Side-chain edits to a minibinder against Armadillo repeat-containing protein 8

The starting design was a 63-residue minibinder that laid its first and third helices and a loop against a helical surface of Armadillo repeat-containing protein 8 from Symbiodiniaceae. All structures were predicted, and every effect on binding was judged from their computed interfaces rather than measured.

Target sequence: MLSLHSENSRVQAFGCALLQSCACNSPEMRIRIGEMGGVEAIVQAMQQDLKAANVQAFGASALQSLAMQNQDNVRRCHKLKVVDLVADAMEAHPYSLKLREFGEMLTNTIEG

Starting binder: MLSARERRLAARRAGFRRRAPDFFDDLDRNGSVSVDPDRERLRRKGFRDLDELIEFAIFLVAQ

Backbone model:
């Protein structure tokens, strides 16, 4: 039986993966997810447990899919200081290739 | 704090919790999750439409 603590981070990572899948090929879904508070929810989950590498990696991937070609979501990421958050996450998890790849892409999307 | 919508989503989360290992196997094996936006396929998974799936996903992220 899985503990409730380990289940929470896995459940959060799965939620991020669902949002990423909805957003990656649909500009309309990027808009809808942003309007429904998806960016804020992902950022809160990443802030809540910096030690959860899976939440950081899948969160960064989901945020990148939401921010790409969507200025409203980029502005949401600016307001929430996502670049600083991702830098902290990558520093905490230097061996997560997914986090490094998507964290760098996301930073470029927000700052570029 | 818990609206009727939130209670409904919490009940869905409890059902997924019982099946969470199967979902994690798919995620671990593929490194991603594939969502088919087709309404018929969504309804077979228990979702009325994409909006309901998105609400559920945000609920999972907010845990």
């Amino acid at each position: 039986m899985l503990s409730l603590h380990s289940e929470n981070s896995r459940v959060q990572a799965f939620g991020c993966a669902l949002l990423q899948s909805c957003a990656c090929n649909s500009p309309e879904m990027r808009i809808r997810i942003g309007e429904m508070g998806g960016v804020e929810a992902i950022v809160q989950a990443m802030q809540q447990d910096l030690k959860a590498a899976n939440v950081q990696a899948f969160g960064a991937s989901a945020l990148q899919s939401l921010a790409m070609q969507n200025q409203d979501n980029v502005r949401r990421c600016h307001k929430l200081k996502v670049v600083d958050l991702v830098a902290d996450a990558m520093e905490a998890h230097p061996y997560s290739l997914k986090l490094r790849e998507f964290g760098e892409m996301l930073t470029n999307t927000i700052e570029g | 704090m818990l609206s009727a919508r939130e209670r409904r989503l919490a009940a869905r989360r409890a059902g997924f919790r019982r099946r969470a290992p199967d979902f994690f196997d798919d995620l671990d094996r593929n490194g991603s999750v594939s969502v088919d936006p087709d309404r018929e396929r969504l309804r077979r998974k228990g979702f009325r439409d994409l909006d309901e799936l998105i609400e559920f996903a945000i609920f999972l992220v907010a845990q």

The binder's helix 3 supplied most of the hydrophobic contact, running from L50 on target M29 to V61 against target G15, C16, A41 and I42. Its loop crossed target S21, while F23, F24 and L27 of helix 1 rested on target F14, R10 and F58, respectively. Each variant was compared with the parent sequence, meaning the best design up to that point.

G31E+A57D scored below the parent sequence. In the binder's loop, E31 lost the glycine's faint contact with the target. On helix 3, D57 stayed against target L18 and L19, but the pose shifted and binder V33 left target F14 and A17. Pressing a carboxylate against leucines was the likely cost, although the edits were not separated.

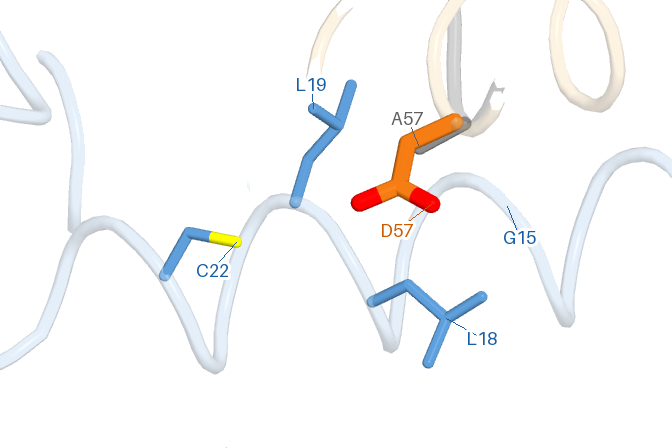
A57D near target L18 and L19, with the old side chain gray, the new one orange and target residues blue. Each close-up shows one of several predicted models, with close polar atoms joined by dashes; the discussion ignores those that don't recur across predictions.

P37H scored about level with the parent sequence and was not kept. The loop proline had made no lasting contact, whereas the histidine reached target C22, as did binder L53. Extra contact here brought no evident gain in predicted binding.

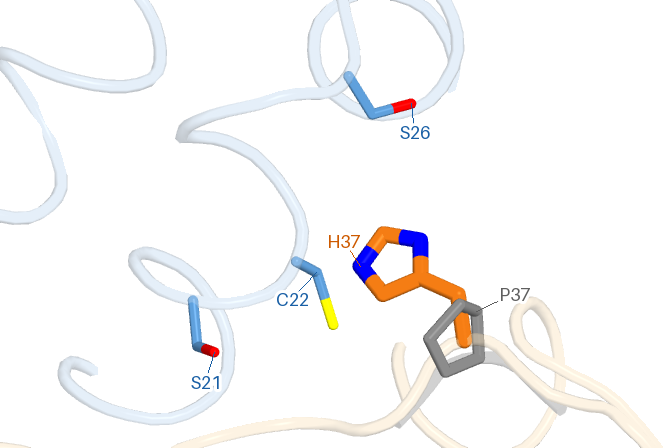
P37H beside target S21, C22 and S26.

With R19M+V61M, the design scored below the parent sequence. Neither arginine nor methionine at binder position 19 engaged the target. M61 kept the valine's packing and its backbone hydrogen bond to target Q12, and extended to target L19, which binder I58 gave up. These contacts did not clearly explain the decline.

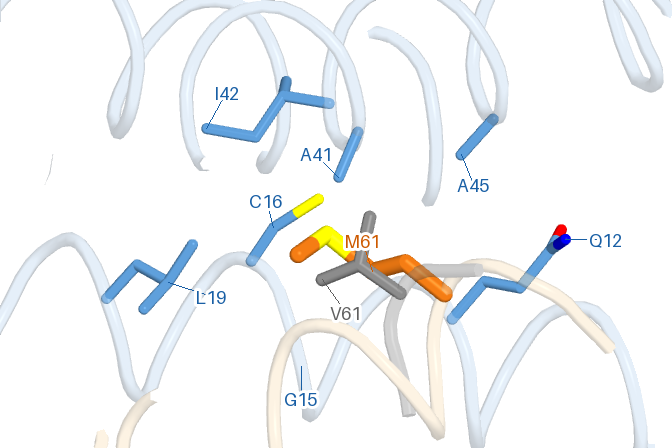
V61M among target Q12, G15, C16, L19, A41 and I42.

P37H+V61M also scored below the parent sequence. H37 again met target C22, and M61 again reached target L19 as binder I58 left it. Since P37H alone had been neutral, the methionine was the likelier liability, perhaps crowding its neighbours in this pose.

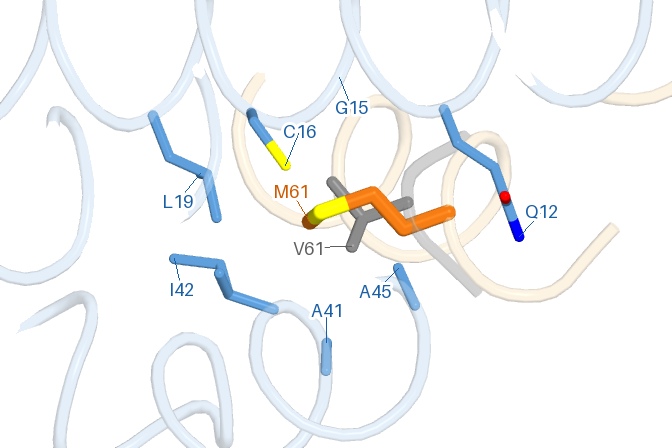
V61M with target G15, L19, A41 and I42.

The variant R17E+L53Y scored below the parent sequence. On helix 1, E17 touched target V11, which the arginine had not. On helix 3, Y53 kept target L18 and added C22, but binder V35 came off target S21 and C22, and binder V33 lost its hydrogen bond to that serine. The larger ring may have competed with the loop for room.

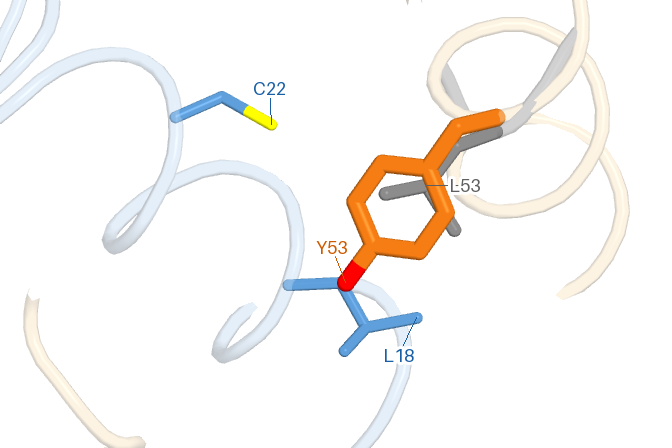
L53Y next to target L18 and C22.

R19M+P21D scored far above the parent sequence and took its place. Both helix 1 positions had been idle; now M19 lay on target F14 and D21 formed a salt bridge with target R10. The binder resettled, bringing its F16 onto target G15 and its F23 onto target A17 and F58, while its L27 and V33 lost packing. Methionine suits an aromatic face, and replacing proline with aspartate could both relax the helix and complement the arginine. R19M had made no contact when paired with V61M, so its packing may have depended on P21D, but neither edit was tested alone.

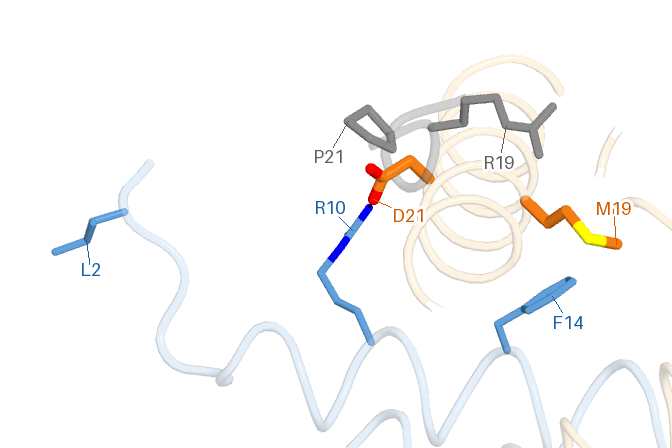
P21D and R19M with target R10 and F14.

D21P+F23A scored far below the new parent sequence. Restoring the proline removed that position's salt bridge to target R10, and A23 still touched target F14 but fell short of A17 and F58. Binder L27 moved onto target F14 and F58, and binder D28 paired with target R10, but these replacements apparently did not compensate. Either edit could have caused the drop.

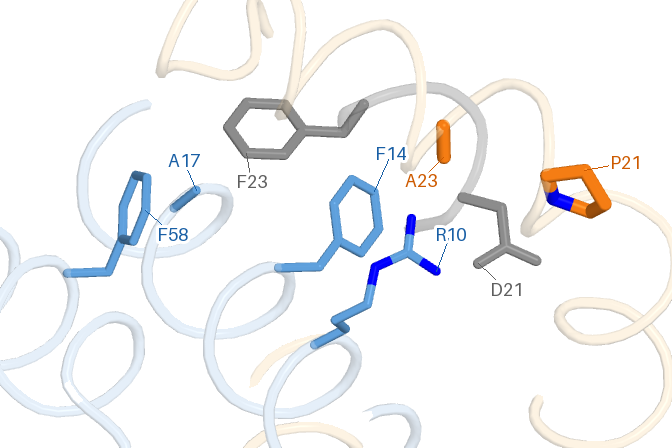
F23A and D21P with target R10, F14, A17 and F58.

For F16Y+L53R, the score was far below that of the parent sequence. Binder F16 had covered target V11, F14, G15 and L18, whereas the tyrosine held only V11. R53 abandoned the leucine's contact with target L18, and the loop loosened at binder V35. Both edits brought polar groups to a largely nonpolar surface, a plausible reason for the loss.

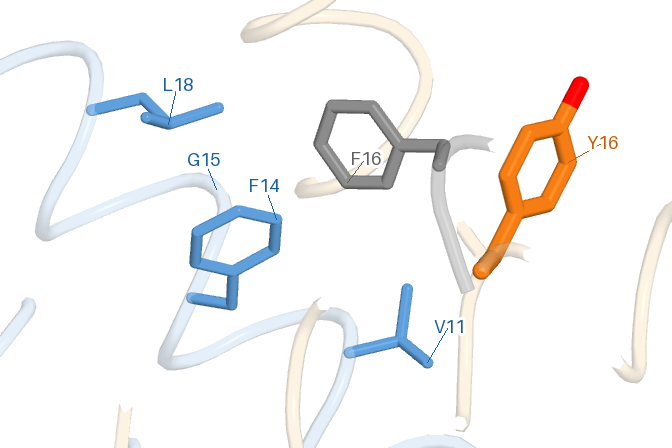
F16Y beside target V11, F14, G15 and L18.

F24L by itself scored far below the parent sequence. The helix 1 phenylalanine had spanned target R10, A13, F14 and F58; leucine retained only R10 and F14, and the pose moved. Hydrophobicity alone seemed insufficient here, suggesting that the reach and flat face of the ring mattered.

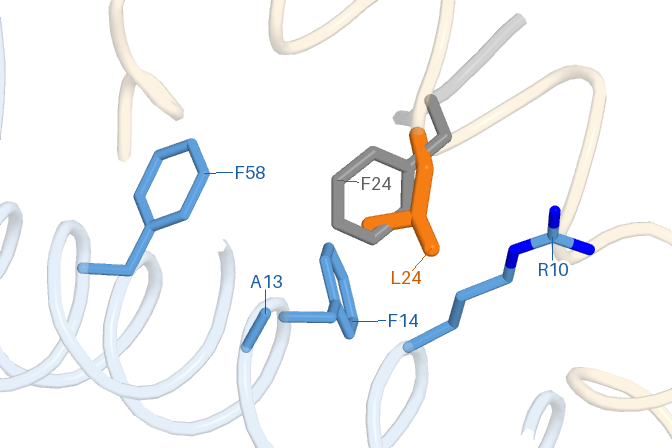
F24L among target R10, A13, F14 and F58.

P37H+V61M, now made alongside M19 and D21, scored above the parent sequence and was carried forward. H37 exchanged the proline's contact with target L18 for packing on S21 and C22 and a hydrogen bond to the serine. M61 added target L19 but lost the backbone hydrogen bond to Q12, and binder D25 gained a salt bridge to target R10. The same pair had lowered the score earlier, so its value probably depended on the altered pose. This time the histidine had a polar partner, and binder I58 stayed on target L19.

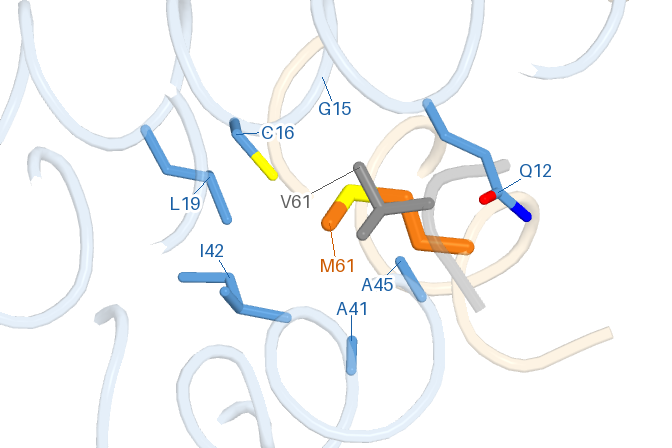
V61M surrounded by target Q12, G15, L19, A41 and I42.

M19W+F24I scored far below this parent sequence. W19 remained on target F14, as the methionine had, but I24 lost target A13 and F58. The binder shifted, and its F16, R17 and A20 all left target V11. The resemblance to F24L pointed to the missing ring at position 24, though the bulky tryptophan may have contributed.

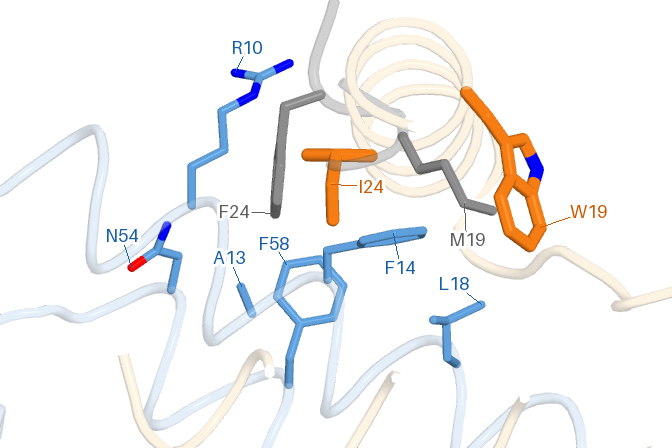
F24I and M19W with target R10, A13, F14 and F58.

The pair F16D+L53K scored far below the parent sequence. D16 only grazed target V11, where the phenylalanine had covered V11, F14 and G15. K53 traded target L18 for C22, and binder H37 lost its hydrogen bond to target S21. Charged groups are costly to strip of water, which probably made both poor substitutes on this hydrophobic patch.

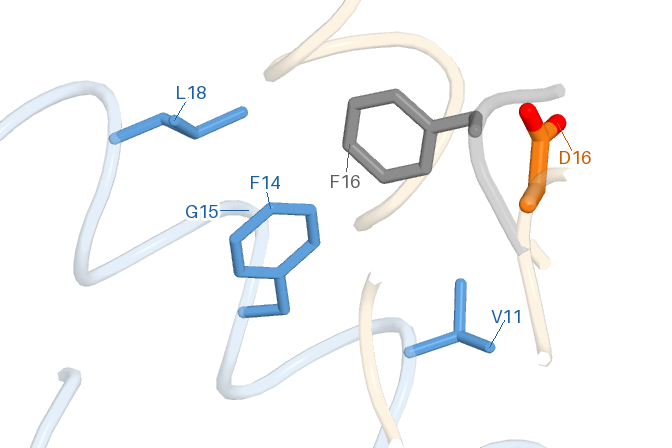
F16D near target V11, F14, G15 and L18.

F16L+M61Y likewise scored far below the parent sequence. L16 held target V11 and F14 but not G15, whose lack of a side chain leaves room for a ring to lie close. Y61 hydrogen-bonded to the backbone of target Q12 and C16, yet gave up the methionine's packing on L19 and I42. The new polar contacts apparently could not offset the lost packing, though the edits' shares remained unknown.

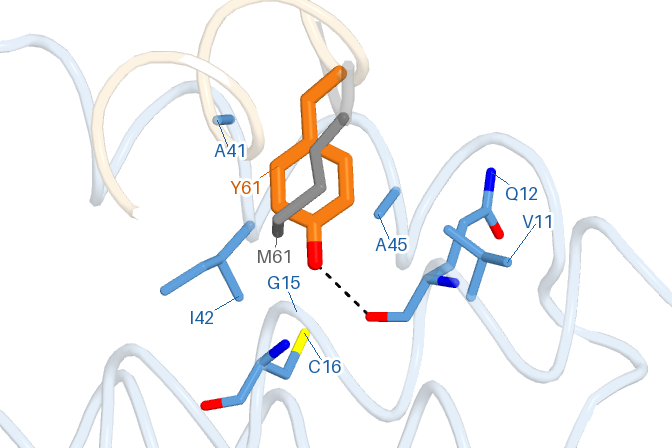
M61Y among target Q12, G15, C16, A41 and A45.

With M19Y+F24E, the score fell far below that of the parent sequence. Y19 merely brushed target F14, and E24 kept none of the phenylalanine's contacts. The pose changed, and the salt bridge from binder D21 to target R10 broke. Although the old ring had lain against that arginine, an acid did not pair with it, suggesting that position 24 served mainly for packing.

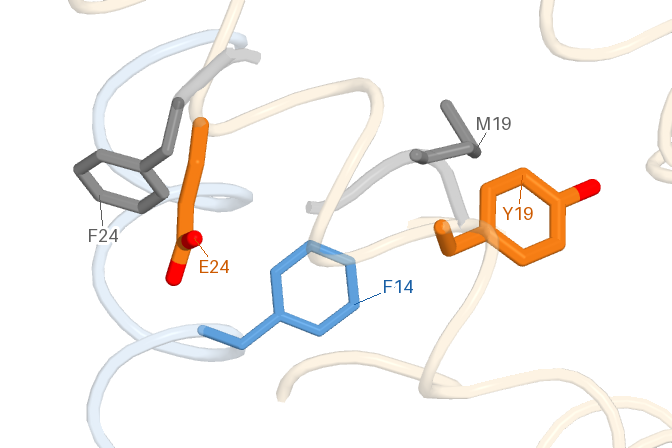
F24E and M19Y near target F14, with the old binder laid onto the new pose.

F24L+V35A scored far below the parent sequence. L24 touched only target R10. In the loop, V35 had fitted against target F14, A17, L18 and S21, while the alanine scarcely reached S21, and neighbouring binder H37 came away from target S21 and C22. F24L had already been costly alone, so any added penalty from the shorter loop residue was uncertain.

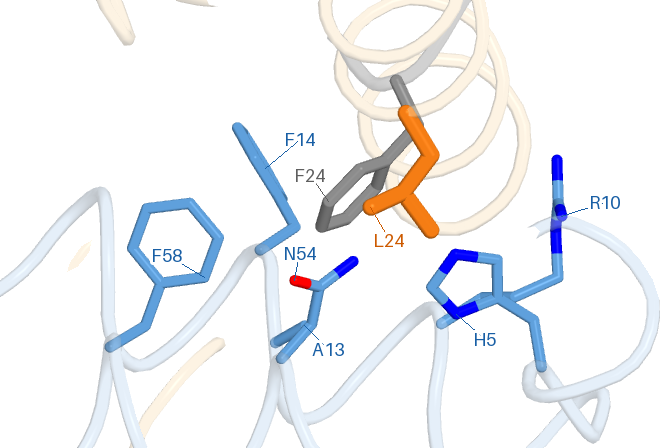
F24L with target R10, A13, F14 and F58.

The single edit A20K scored far below the parent sequence. The helix 1 alanine had sat against target V11 and F14. Lysine kept only V11, the pose shifted, and binder F16 lost both of those target residues. A long, charged side chain probably could not fit where the helices approached so closely.

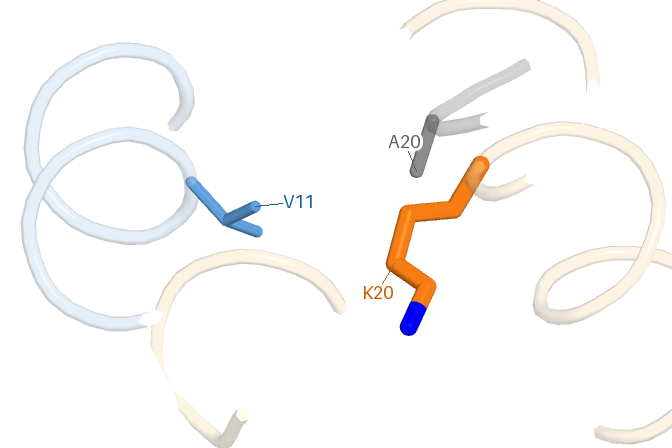
A20K beside target V11, with the old binder laid onto the new pose.

At the same position, A20Y scored below the parent sequence. The tyrosine kept target V11 and F14 and added R10, but binder F16 and R17 left target V11, and binder F24 left target F14. The ring seemed better tolerated than lysine, while still taking space at its neighbours' expense.

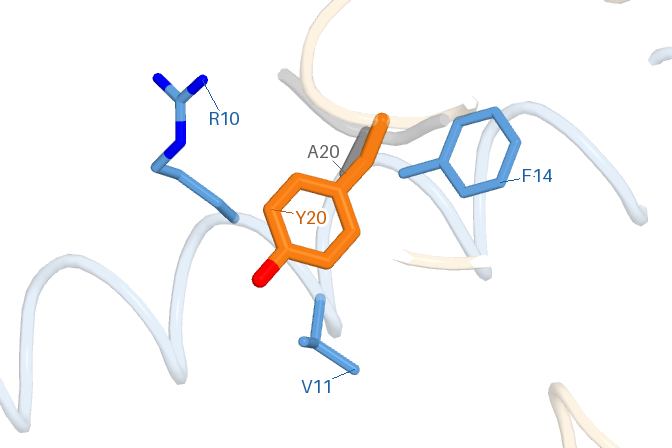
A20Y next to target R10, V11 and F14.

F16M scored far below the parent sequence. The methionine only skimmed target V11 and F14 and missed G15, while binder V35 lost packing and binder D25 lost its salt bridge to target R10. This variant isolated position 16 and suggested that a flexible hydrophobic chain could not replace the broad, rigid phenyl ring.

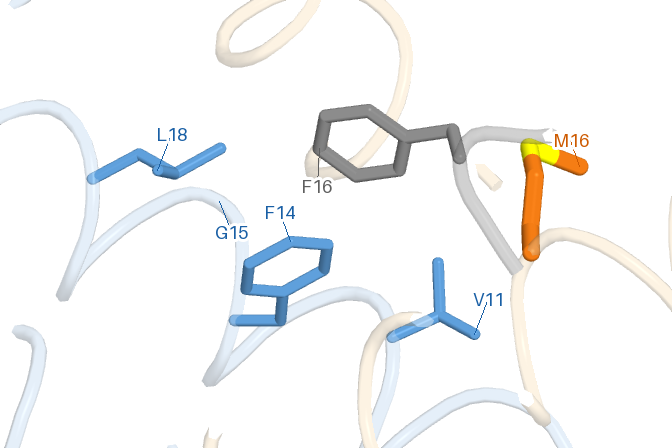
F16M with target V11, F14, G15 and L18.

V33A scored above the parent sequence and was kept. Neither valine nor alanine at this loop position made a lasting contact with the target, and the only change elsewhere was that binder M61 left target I42. The contacts did not explain the gain.

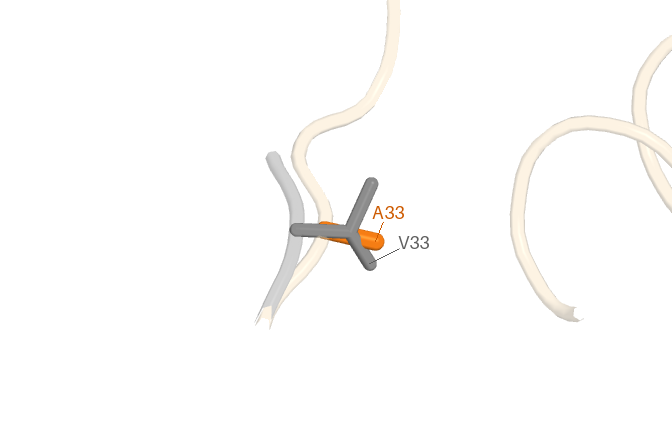
V33A, with no target residue close enough to be drawn.

The best design overall carried R19M+P21D+V33A+P37H+V61M. It scored far above the starting design, and its interface was predicted with confidence.

Final binder: MLSARERRLAARRAGFRRMADDFFDDLDRNGSASVDHDRERLRRKGFRDLDELIEFAIFLMAQ

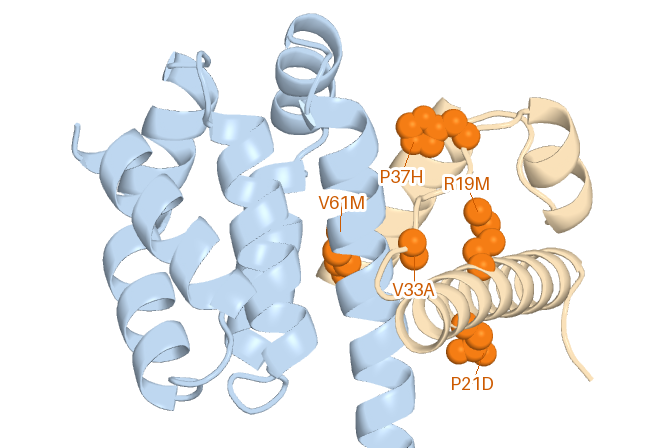
The final complex, with the target pale blue, the binder pale orange and side chains that differ from the start as orange spheres.

The predictions favored a binder whose helix 1 surrounded target F14 with nonpolar side chains. The clearest preferences, supported by single edits, were phenylalanine at binder positions 16 and 24 and a small alanine at 20. Paired edits also supported M19, F23 and an aspartate at 21, which joined D25 in facing target R10. In the loop, the favored arrangement was alanine at 33, valine at 35 and a histidine at 37 hydrogen-bonded to target S21. On helix 3, the modelled interface used hydrophobic L53, I54, I58 and M61 across target L18, L19, M36 and A41, with binder D51 pairing with target R32.

The predictions disfavored removing either key phenyl ring and adding bulk at binder position 20. Variants that put charges at packing positions 16, 24, 53 or 57 also scored lower, though each carried another edit. H37 and M61 were favored together only once M19 and D21 were present, so edits rejected in one pose may deserve another try after the binder has moved.